Engineer: The target is a regulatory protein from Amygdalobacter, possibly just one domain of it: MSAEFINVAYDNFINKERVLLITASDSSPIKRLINEAKENGMLIDCSQGKKTKSVIFLDSDHIVLSALTPEALNQRLSKQTITEQNEKEAE

The starting binder is a nanobody: DVQLVESGGGLVQPGGSLRLSCAASESIASIFLMAWYRQGPGEQRELVAVITSGGSAAYADSVKGRFTISRDNAKNMVYLLMSNLRPEDTAVYYCNRLGGRPWGQGTQVTVSS

This is the structural model for those sequences.
Amino acid sequence: MSAEFINVAYDNFINKERVLLITASDSSPIKRLINEAKENGMLIDCSQGKKTKSVIFLDSDHIVLSALTPEALNQRLSKQTITEQNEKEAE
Amino acid sequence: DVQLVESGGGLVQPGGSLRLSCAASESIASIFLMAWYRQGPGEQRELVAVITSGGSAAYADSVKGRFTISRDNAKNMVYLLMSNLRPEDTAVYYCNRLGGRPWGQGTQVTVSS
Repeated sequence: MSAEFINVAYDNFINKERVLLITASDSSPIKRLINEAKENGMLIDCSQGKKTKSVIFLDSDHIVLSALTPEALNQRLSKQTITEQNEKEAE
Repeated sequence: DVQLVESGGGLVQPGGSLRLSCAASESIASIFLMAWYRQGPGEQRELVAVITSGGSAAYADSVKGRFTISRDNAKNMVYLLMSNLRPEDTAVYYCNRLGGRPWGQGTQVTVSS
């Protein structure tokens, strides 16, 4: 049993099991949400100063900013199926 | 431990509306993210909506445009207004802080003709 991590750009890795929601970052409601998270000390900025494309909600009450699109992040979240299946079959 | 009591569920026809309520036993004003989750038959619990202490909200794609989350920090209440309900919205609905435990009993929503 091992923790699985995804790269959310620029070698910033987060535990995929902690991710609850991914949304695009470009609407006015989401921009206000980002500012509130910053003001409350709940923002983890993994964009490295680049344009933020996604907001990732974690089960620790934090949000993560990423320069990857929601589609790219969702694709990375689903990539572990083959590895998990092989481990179960080897039992 | 914050106790959470969900209510407002019921049986509705497709296209119908329901308003769910969540009463917390303690103040939620200092809790940054409150959320509604749902769990359908044989499924894992999934997040459907989240709201900040300042009132900003985000939604899962499956409910965007149909559900509205709100909170009243003074009354320690969180609400979920569900509109244009579909059979796939059938589930037990739970509220909690994001990532929180323990869970309440939930409130059953059944969408069937």

Both are numbered sequentially along the chain. What is the site like?

Analyst: The target offers a helix carrying Leu33, Glu36 and Ala37, strands with hydrophobic Leu20, Leu21 and Phe57, and an acidic stretch around Asp59 and Asp61. The binder's CDR1 and CDR2 meet the helix, while CDR3 reaches toward Asp61, where its Arg97 forms a salt bridge. Binder Leu47, Val50, Ala58 and Leu98 cover the strands. All the structures and binding changes we discuss are computed predictions, not measurements.

Engineer: What happens with binder Phe32 to Tyr, in CDR1?

Analyst: Predicted affinity decreases sharply. Phe32 rests against the target's Glu36, Ala37, Asn40 and Met42. Tyrosine adds a hydroxyl, which may be hard to accommodate in this design, but the variant has no reliable placement on the target, so that is only a guess. Phe32 stays.

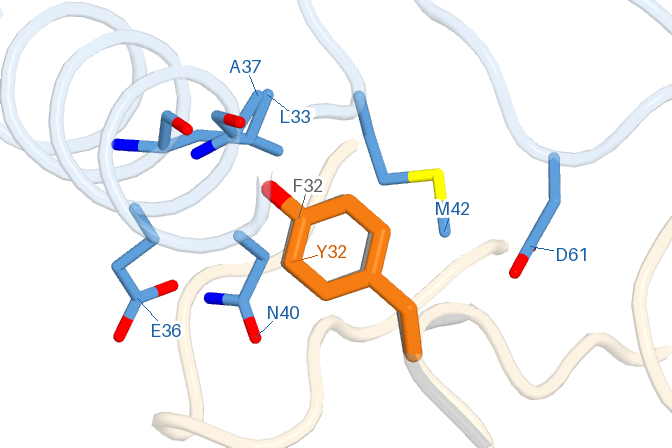
Phe32 to Tyr, overlaid on the earlier design's pose, with the old side chain gray, the new one orange and target residues, including Glu36, Ala37, Asn40 and Met42, blue. Here and below, any dashes link polar atoms that lie close in one sampled model; the text goes by what most predictions agree on, which may be fewer bonds.

Engineer: And Gly55 to Asp, in the binder's CDR2?

Analyst: Predicted binding is essentially unchanged. The glycine only grazes target Glu36, and the aspartate finds no lasting partner, so its charge probably faces solvent. The starting design remains the running best.

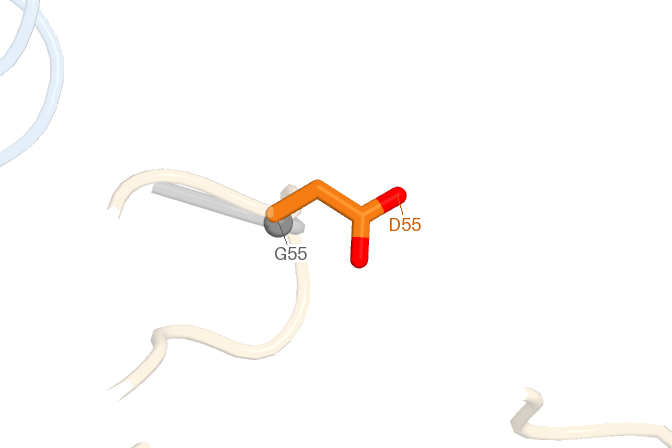
Gly55 to Asp, with no target residue near enough to draw.

Engineer: What about Gly99 to Ala, in CDR3?

Analyst: This variant is predicted to bind much more tightly, and it becomes the running best. Gly99 only brushes the target's Leu20 and Asp59. Ala99 sits against target Ser60, and its backbone hydrogen-bonds to target Asp61. Alanine adds a little contact surface and allows fewer backbone shapes than glycine, so it may hold the loop in position for that bond.

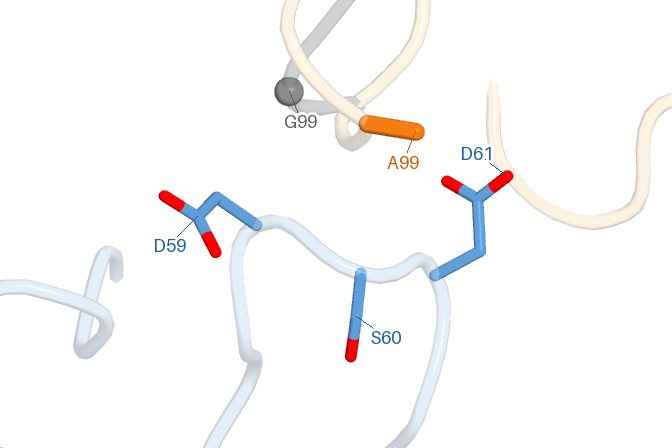
Gly99 to Ala, beside target Asp59, Ser60 and Asp61.

Engineer: With Ala99 in place, how does Ser56 to Ile in CDR2 fare?

Analyst: Predicted affinity stays about level. Ser56 touches target Leu33 and hydrogen-bonds to Glu36. Isoleucine cannot make that bond, but it lies against both Pro29 and Leu33 of the target, while binder Ser53 picks up a bond to Glu36. The gains and loss plausibly cancel, and Ser56 stays.

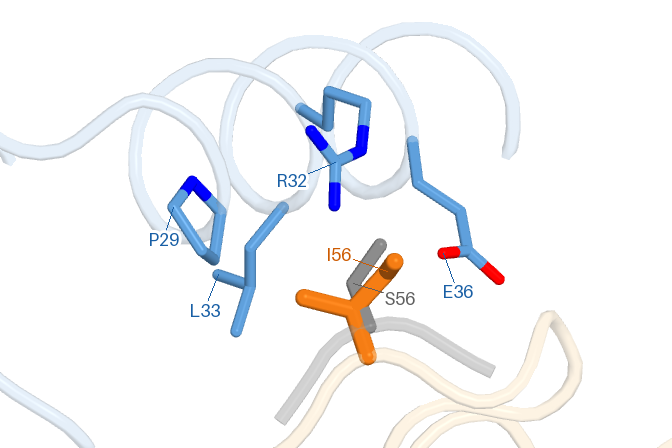
Ser56 to Ile, with target Pro29, Arg32, Leu33 and Glu36.

Engineer: What does Gly54 to Arg do in the same loop?

Analyst: It makes no real difference to predicted binding. The glycine's backbone hydrogen-bonds to target Glu36, whereas arginine leans on Glu36 and forms a salt bridge with target Glu39. Elsewhere, binder Arg97 loses its bridge to target Asp61, which may offset the new pairing. The swap is not kept.

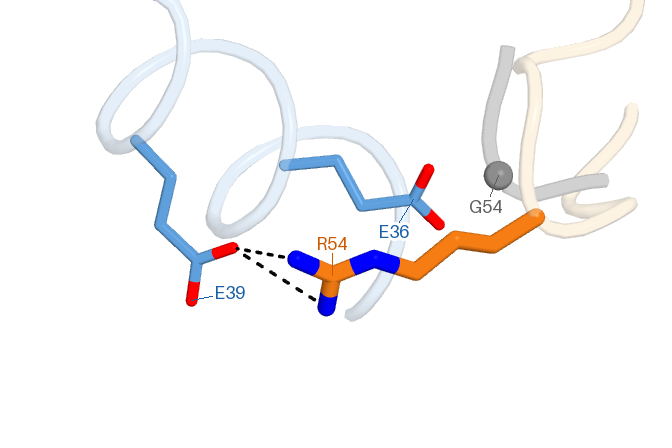
Gly54 to Arg, near target Glu36 and Glu39.

Engineer: How about Leu98 to Trp, in CDR3?

Analyst: Predicted binding is far weaker, so Leu98 stays. Leucine nestles against the target's Leu20, Phe57 and Asp61. Tryptophan leaves the hydrophobic pair and lies along Asp59, Ser60 and Asp61, and both binder Arg97 and Ala99 lose their bonds to that Asp61. The large ring probably cannot fit where leucine does and disturbs the loop around it.

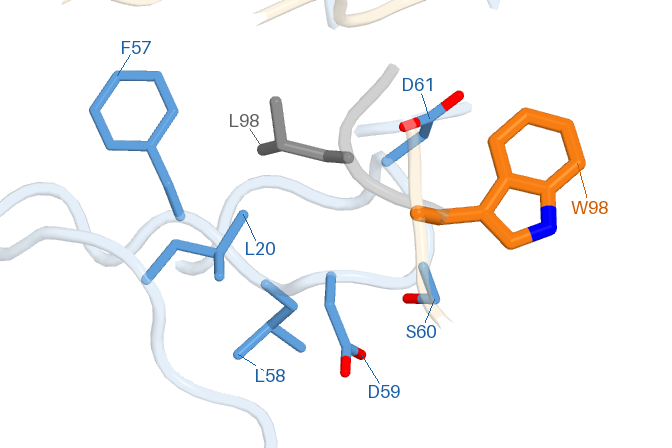
Leu98 to Trp, among target Leu20, Phe57, Asp59, Ser60 and Asp61.

Engineer: Back in CDR2, what comes of Gly54 to Ser?

Analyst: Predicted affinity holds steady. Serine hydrogen-bonds to target Glu36, as the glycine backbone already does, so it seems to add little. The running best keeps Gly54.

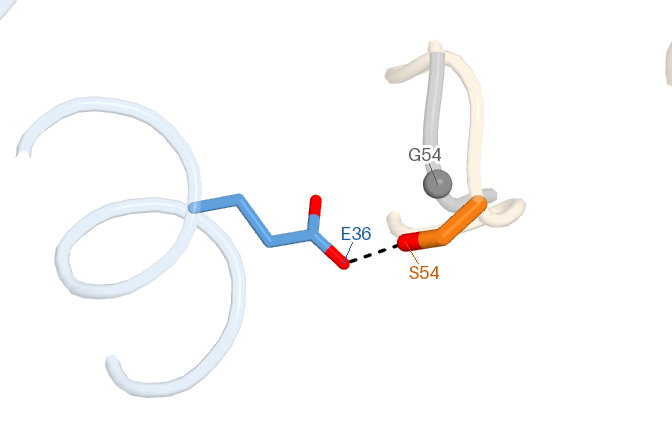
Gly54 to Ser, next to target Glu36.

Engineer: And binder Ser56 to Asp?

Analyst: Predicted affinity increases, making this the running best. Aspartate keeps serine's contact with target Leu33 and gives up the hydrogen bond to Glu36, but it now lies against target Arg32 and forms a salt bridge with it. It also brings a negative charge close to Glu36, which is normally unfavorable. Engaging Arg32 apparently outweighs that cost.

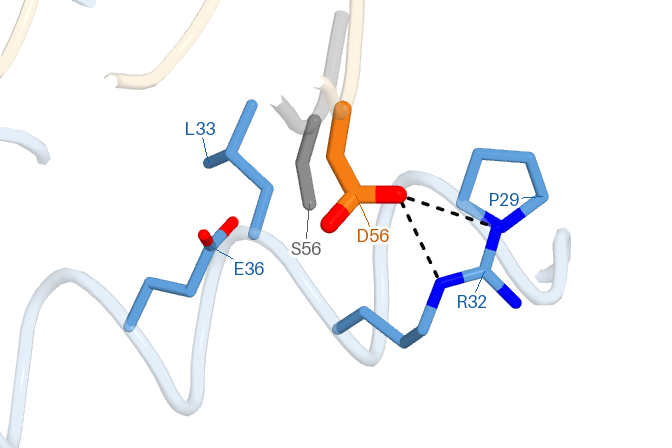
Ser56 to Asp, with target Pro29, Arg32, Leu33 and Glu36.

Engineer: What if that position then goes from Asp56 to Thr?

Analyst: The variant is predicted to bind more weakly, and Asp56 stays. Threonine touches the target's Pro29 and Leu33, restores a hydrogen bond to Glu36 and removes the like-charge pairing. However, it lets go of target Arg32, which suggests that the arginine is the more valuable partner for this position.

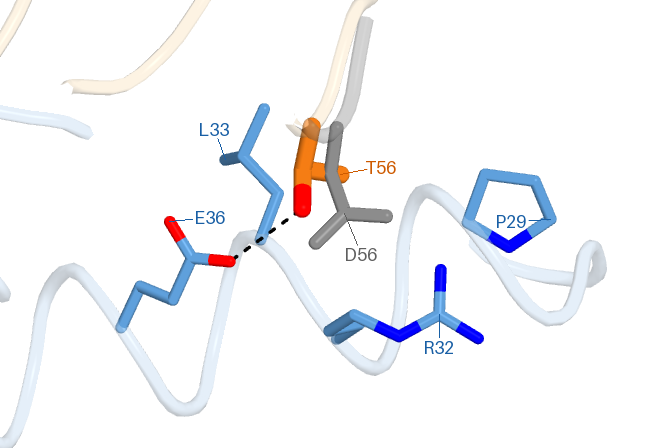
Asp56 to Thr, facing target Pro29, Arg32, Leu33 and Glu36.

Engineer: What does Gly55 to Arg give, one residue earlier?

Analyst: Predicted binding is about the same, and Gly55 remains. Like glycine, the arginine hardly reaches target Glu36. With neither charge making a difference here, the position appears to lie outside the working interface.

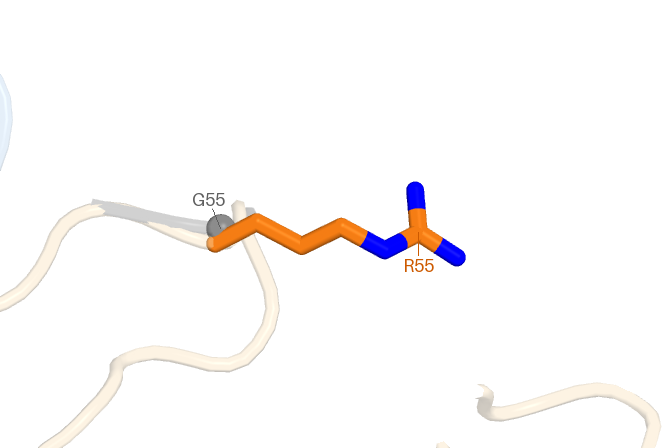
Gly55 to Arg, with no target residue within drawing range.

Engineer: The running best now has Ala99 and Asp56. How does Phe32 to Tyr behave in it?

Analyst: Predicted affinity drops steeply, so Phe32 is retained. Phenylalanine still lies against the target's Glu36, Ala37, Asn40 and Met42, and the tyrosine variant again settles into no dependable pose. That leaves no contacts from which to read a cause.

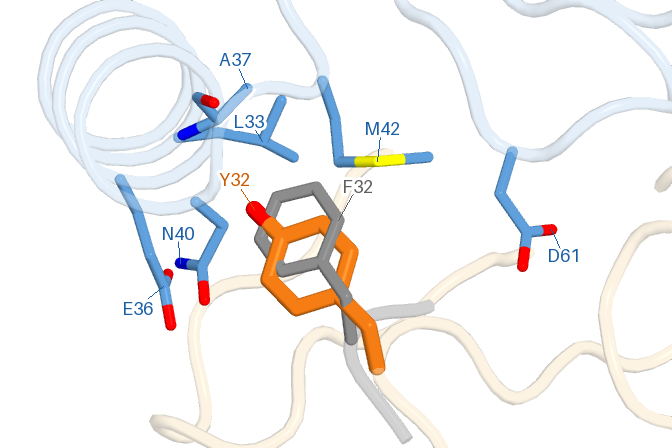
Phe32 to Tyr, with target Leu33, Glu36, Ala37, Asn40 and Met42.

Engineer: What about Thr52 to Ser, in CDR2?

Analyst: Predicted binding is stronger, and this variant takes over as the running best. Serine lacks threonine's methyl group. It keeps the contact with target Leu33 and the hydrogen bond to Glu36, though it no longer presses against Glu36.

Its neighbors also rearrange. Binder Ser53 gains a backbone hydrogen bond to Glu36, binder Phe32 trades target Asn40 for target Leu33, and binder Asp56 comes off that leucine. The binder's own Leu33 moves from target Asp61 to Phe57, a better chemical match. The smaller side chain may let both loops settle more comfortably on the target.

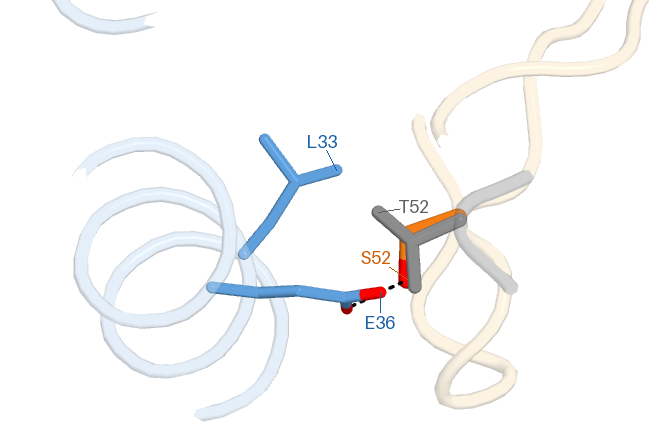
Thr52 to Ser, beside target Leu33 and Glu36.

Engineer: With Ser52 carried forward, what is the effect of Leu98 to Lys?

Analyst: Predicted affinity decreases. Leucine contacts the target's Leu20, Phe57 and Asp61, and its backbone bonds to that aspartate. Lysine instead lies against target Leu58 and hydrogen-bonds to the backbones of Leu58 and His62. Binder Ala99 loses its bond to Asp61, and binder Phe32 and Leu33 lose their newly gained hydrophobic contacts. The polar bonds apparently cannot make up for all that, and Leu98 stays.

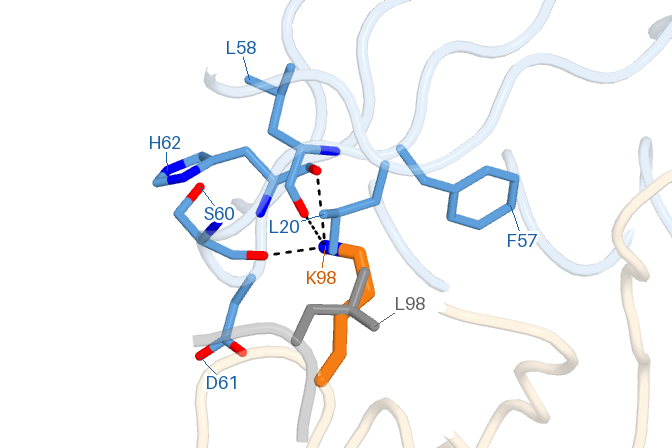
Leu98 to Lys, among target Leu20, Phe57, Leu58, Asp61 and His62.

Engineer: And Leu98 to His?

Analyst: This one is also predicted to bind more weakly than the running best, and it is dropped. Of leucine's target partners, histidine keeps only Asp61, while binder Ala99 loses both its Ser60 contact and its Asp61 bond. Binder Tyr37 reaches target Leu20 and binder Leu33 returns to Asp61, seemingly without compensating. Every replacement for Leu98 abandons Leu20 and Phe57 and breaks the Ala99 bond, so leucine probably anchors the loop.

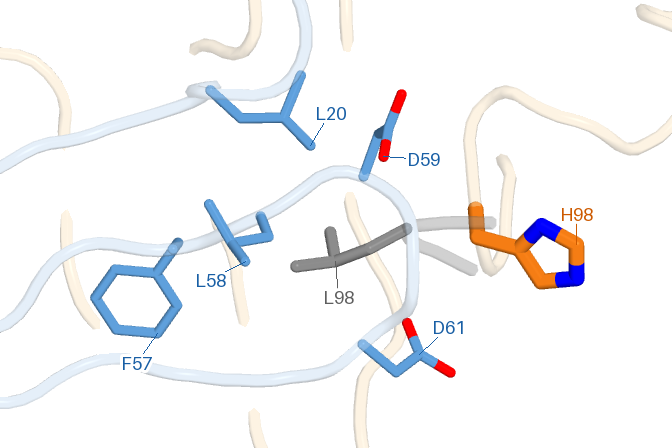
Leu98 to His, with target Leu20, Phe57 and Asp61.

Engineer: How does Phe32 to Tyr fare in the design that includes Ser52?

Analyst: Predicted binding is roughly unchanged this time. Tyrosine keeps phenylalanine's contacts with the target's Leu33, Glu36, Ala37 and Met42, and adds a hydrogen bond to the backbone of that Leu33. Ser52 is the only difference from the previous tyrosine variant, so the repacking around it may give the hydroxyl room and a partner. A swap's effect can depend on its neighbors. With no clear gain, Phe32 stays.

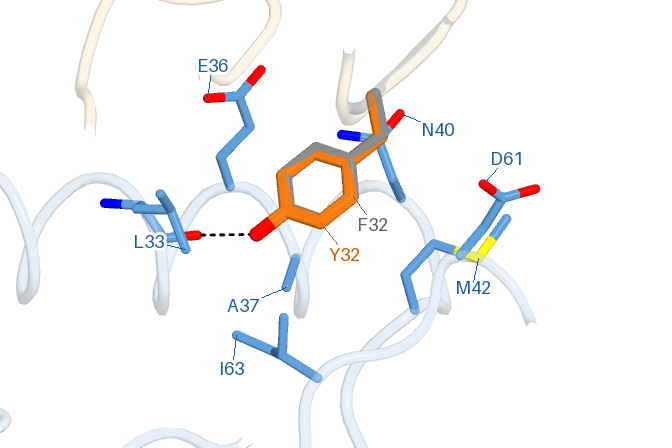
Phe32 to Tyr, with target Leu33, Glu36, Ala37 and Met42.

Engineer: What happens with binder Asp56 to Asn?

Analyst: Predicted affinity is much the same, and Asp56 is kept. Aspartate touches target Pro29 and forms its salt bridge with Arg32. Asparagine hydrogen-bonds to both Arg32 and Glu36, touches Pro29 and target Leu33, and avoids the charge repulsion, although binder Ser53 loses its bonds to Glu36. A polar link to Arg32 seems to matter more than the negative charge itself.

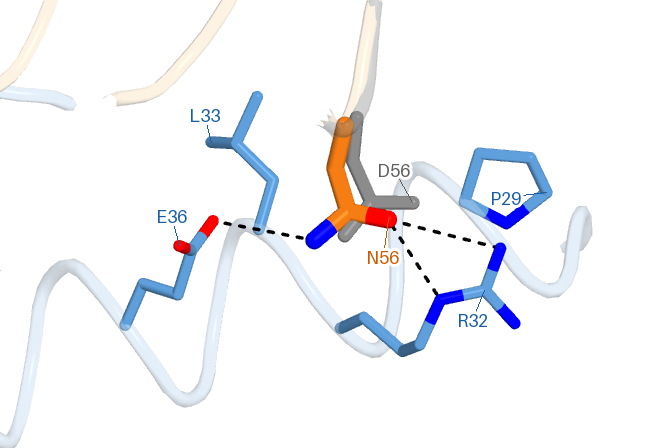
Asp56 to Asn, with target Pro29, Arg32, Leu33 and Glu36.

Engineer: Which design comes out best overall?

Analyst: The one combining Gly99 to Ala, Ser56 to Asp and Thr52 to Ser. It is predicted to bind far more tightly than the start, with a confidently modelled interface. Its sequence is: DVQLVESGGGLVQPGGSLRLSCAASESIASIFLMAWYRQGPGEQRELVAVISSGGDAAYADSVKGRFTISRDNAKNMVYLLMSNLRPEDTAVYYCNRLAGRPWGQGTQVTVSS

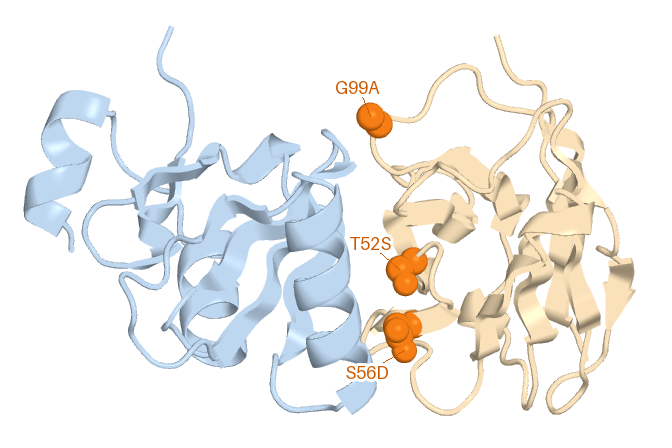
The whole final complex, with the target pale blue, the binder pale orange and the side chains that differ from the start as orange spheres.

Engineer: So what does this target want from a binder?

Analyst: The predictions favor hydrophobic cover for the target's Leu20, Leu21 and Phe57, edged with polar bonds. Binder Leu98 is central to that cover, alongside Leu33, Leu47, Val50 and Ala58, which are never swapped here. Target Asp61 takes a salt bridge from binder Arg97 and backbone bonds from Leu98 and Ala99, with alanine strongly preferred over glycine.

Along the target helix, the predictions favor an aromatic ring at binder position 32, most dependably phenylalanine, and a small serine at 52, which joins Ser53 and Gly54 in bonding to target Glu36. Position 56 does best with a side chain that engages target Arg32, either aspartate or asparagine.

They argue against bulky or polar replacements for Leu98, threonine in place of Asp56, and tyrosine at 32 while Thr52 is present. The side chains tried at binder positions 54 and 55 offer no predicted gain.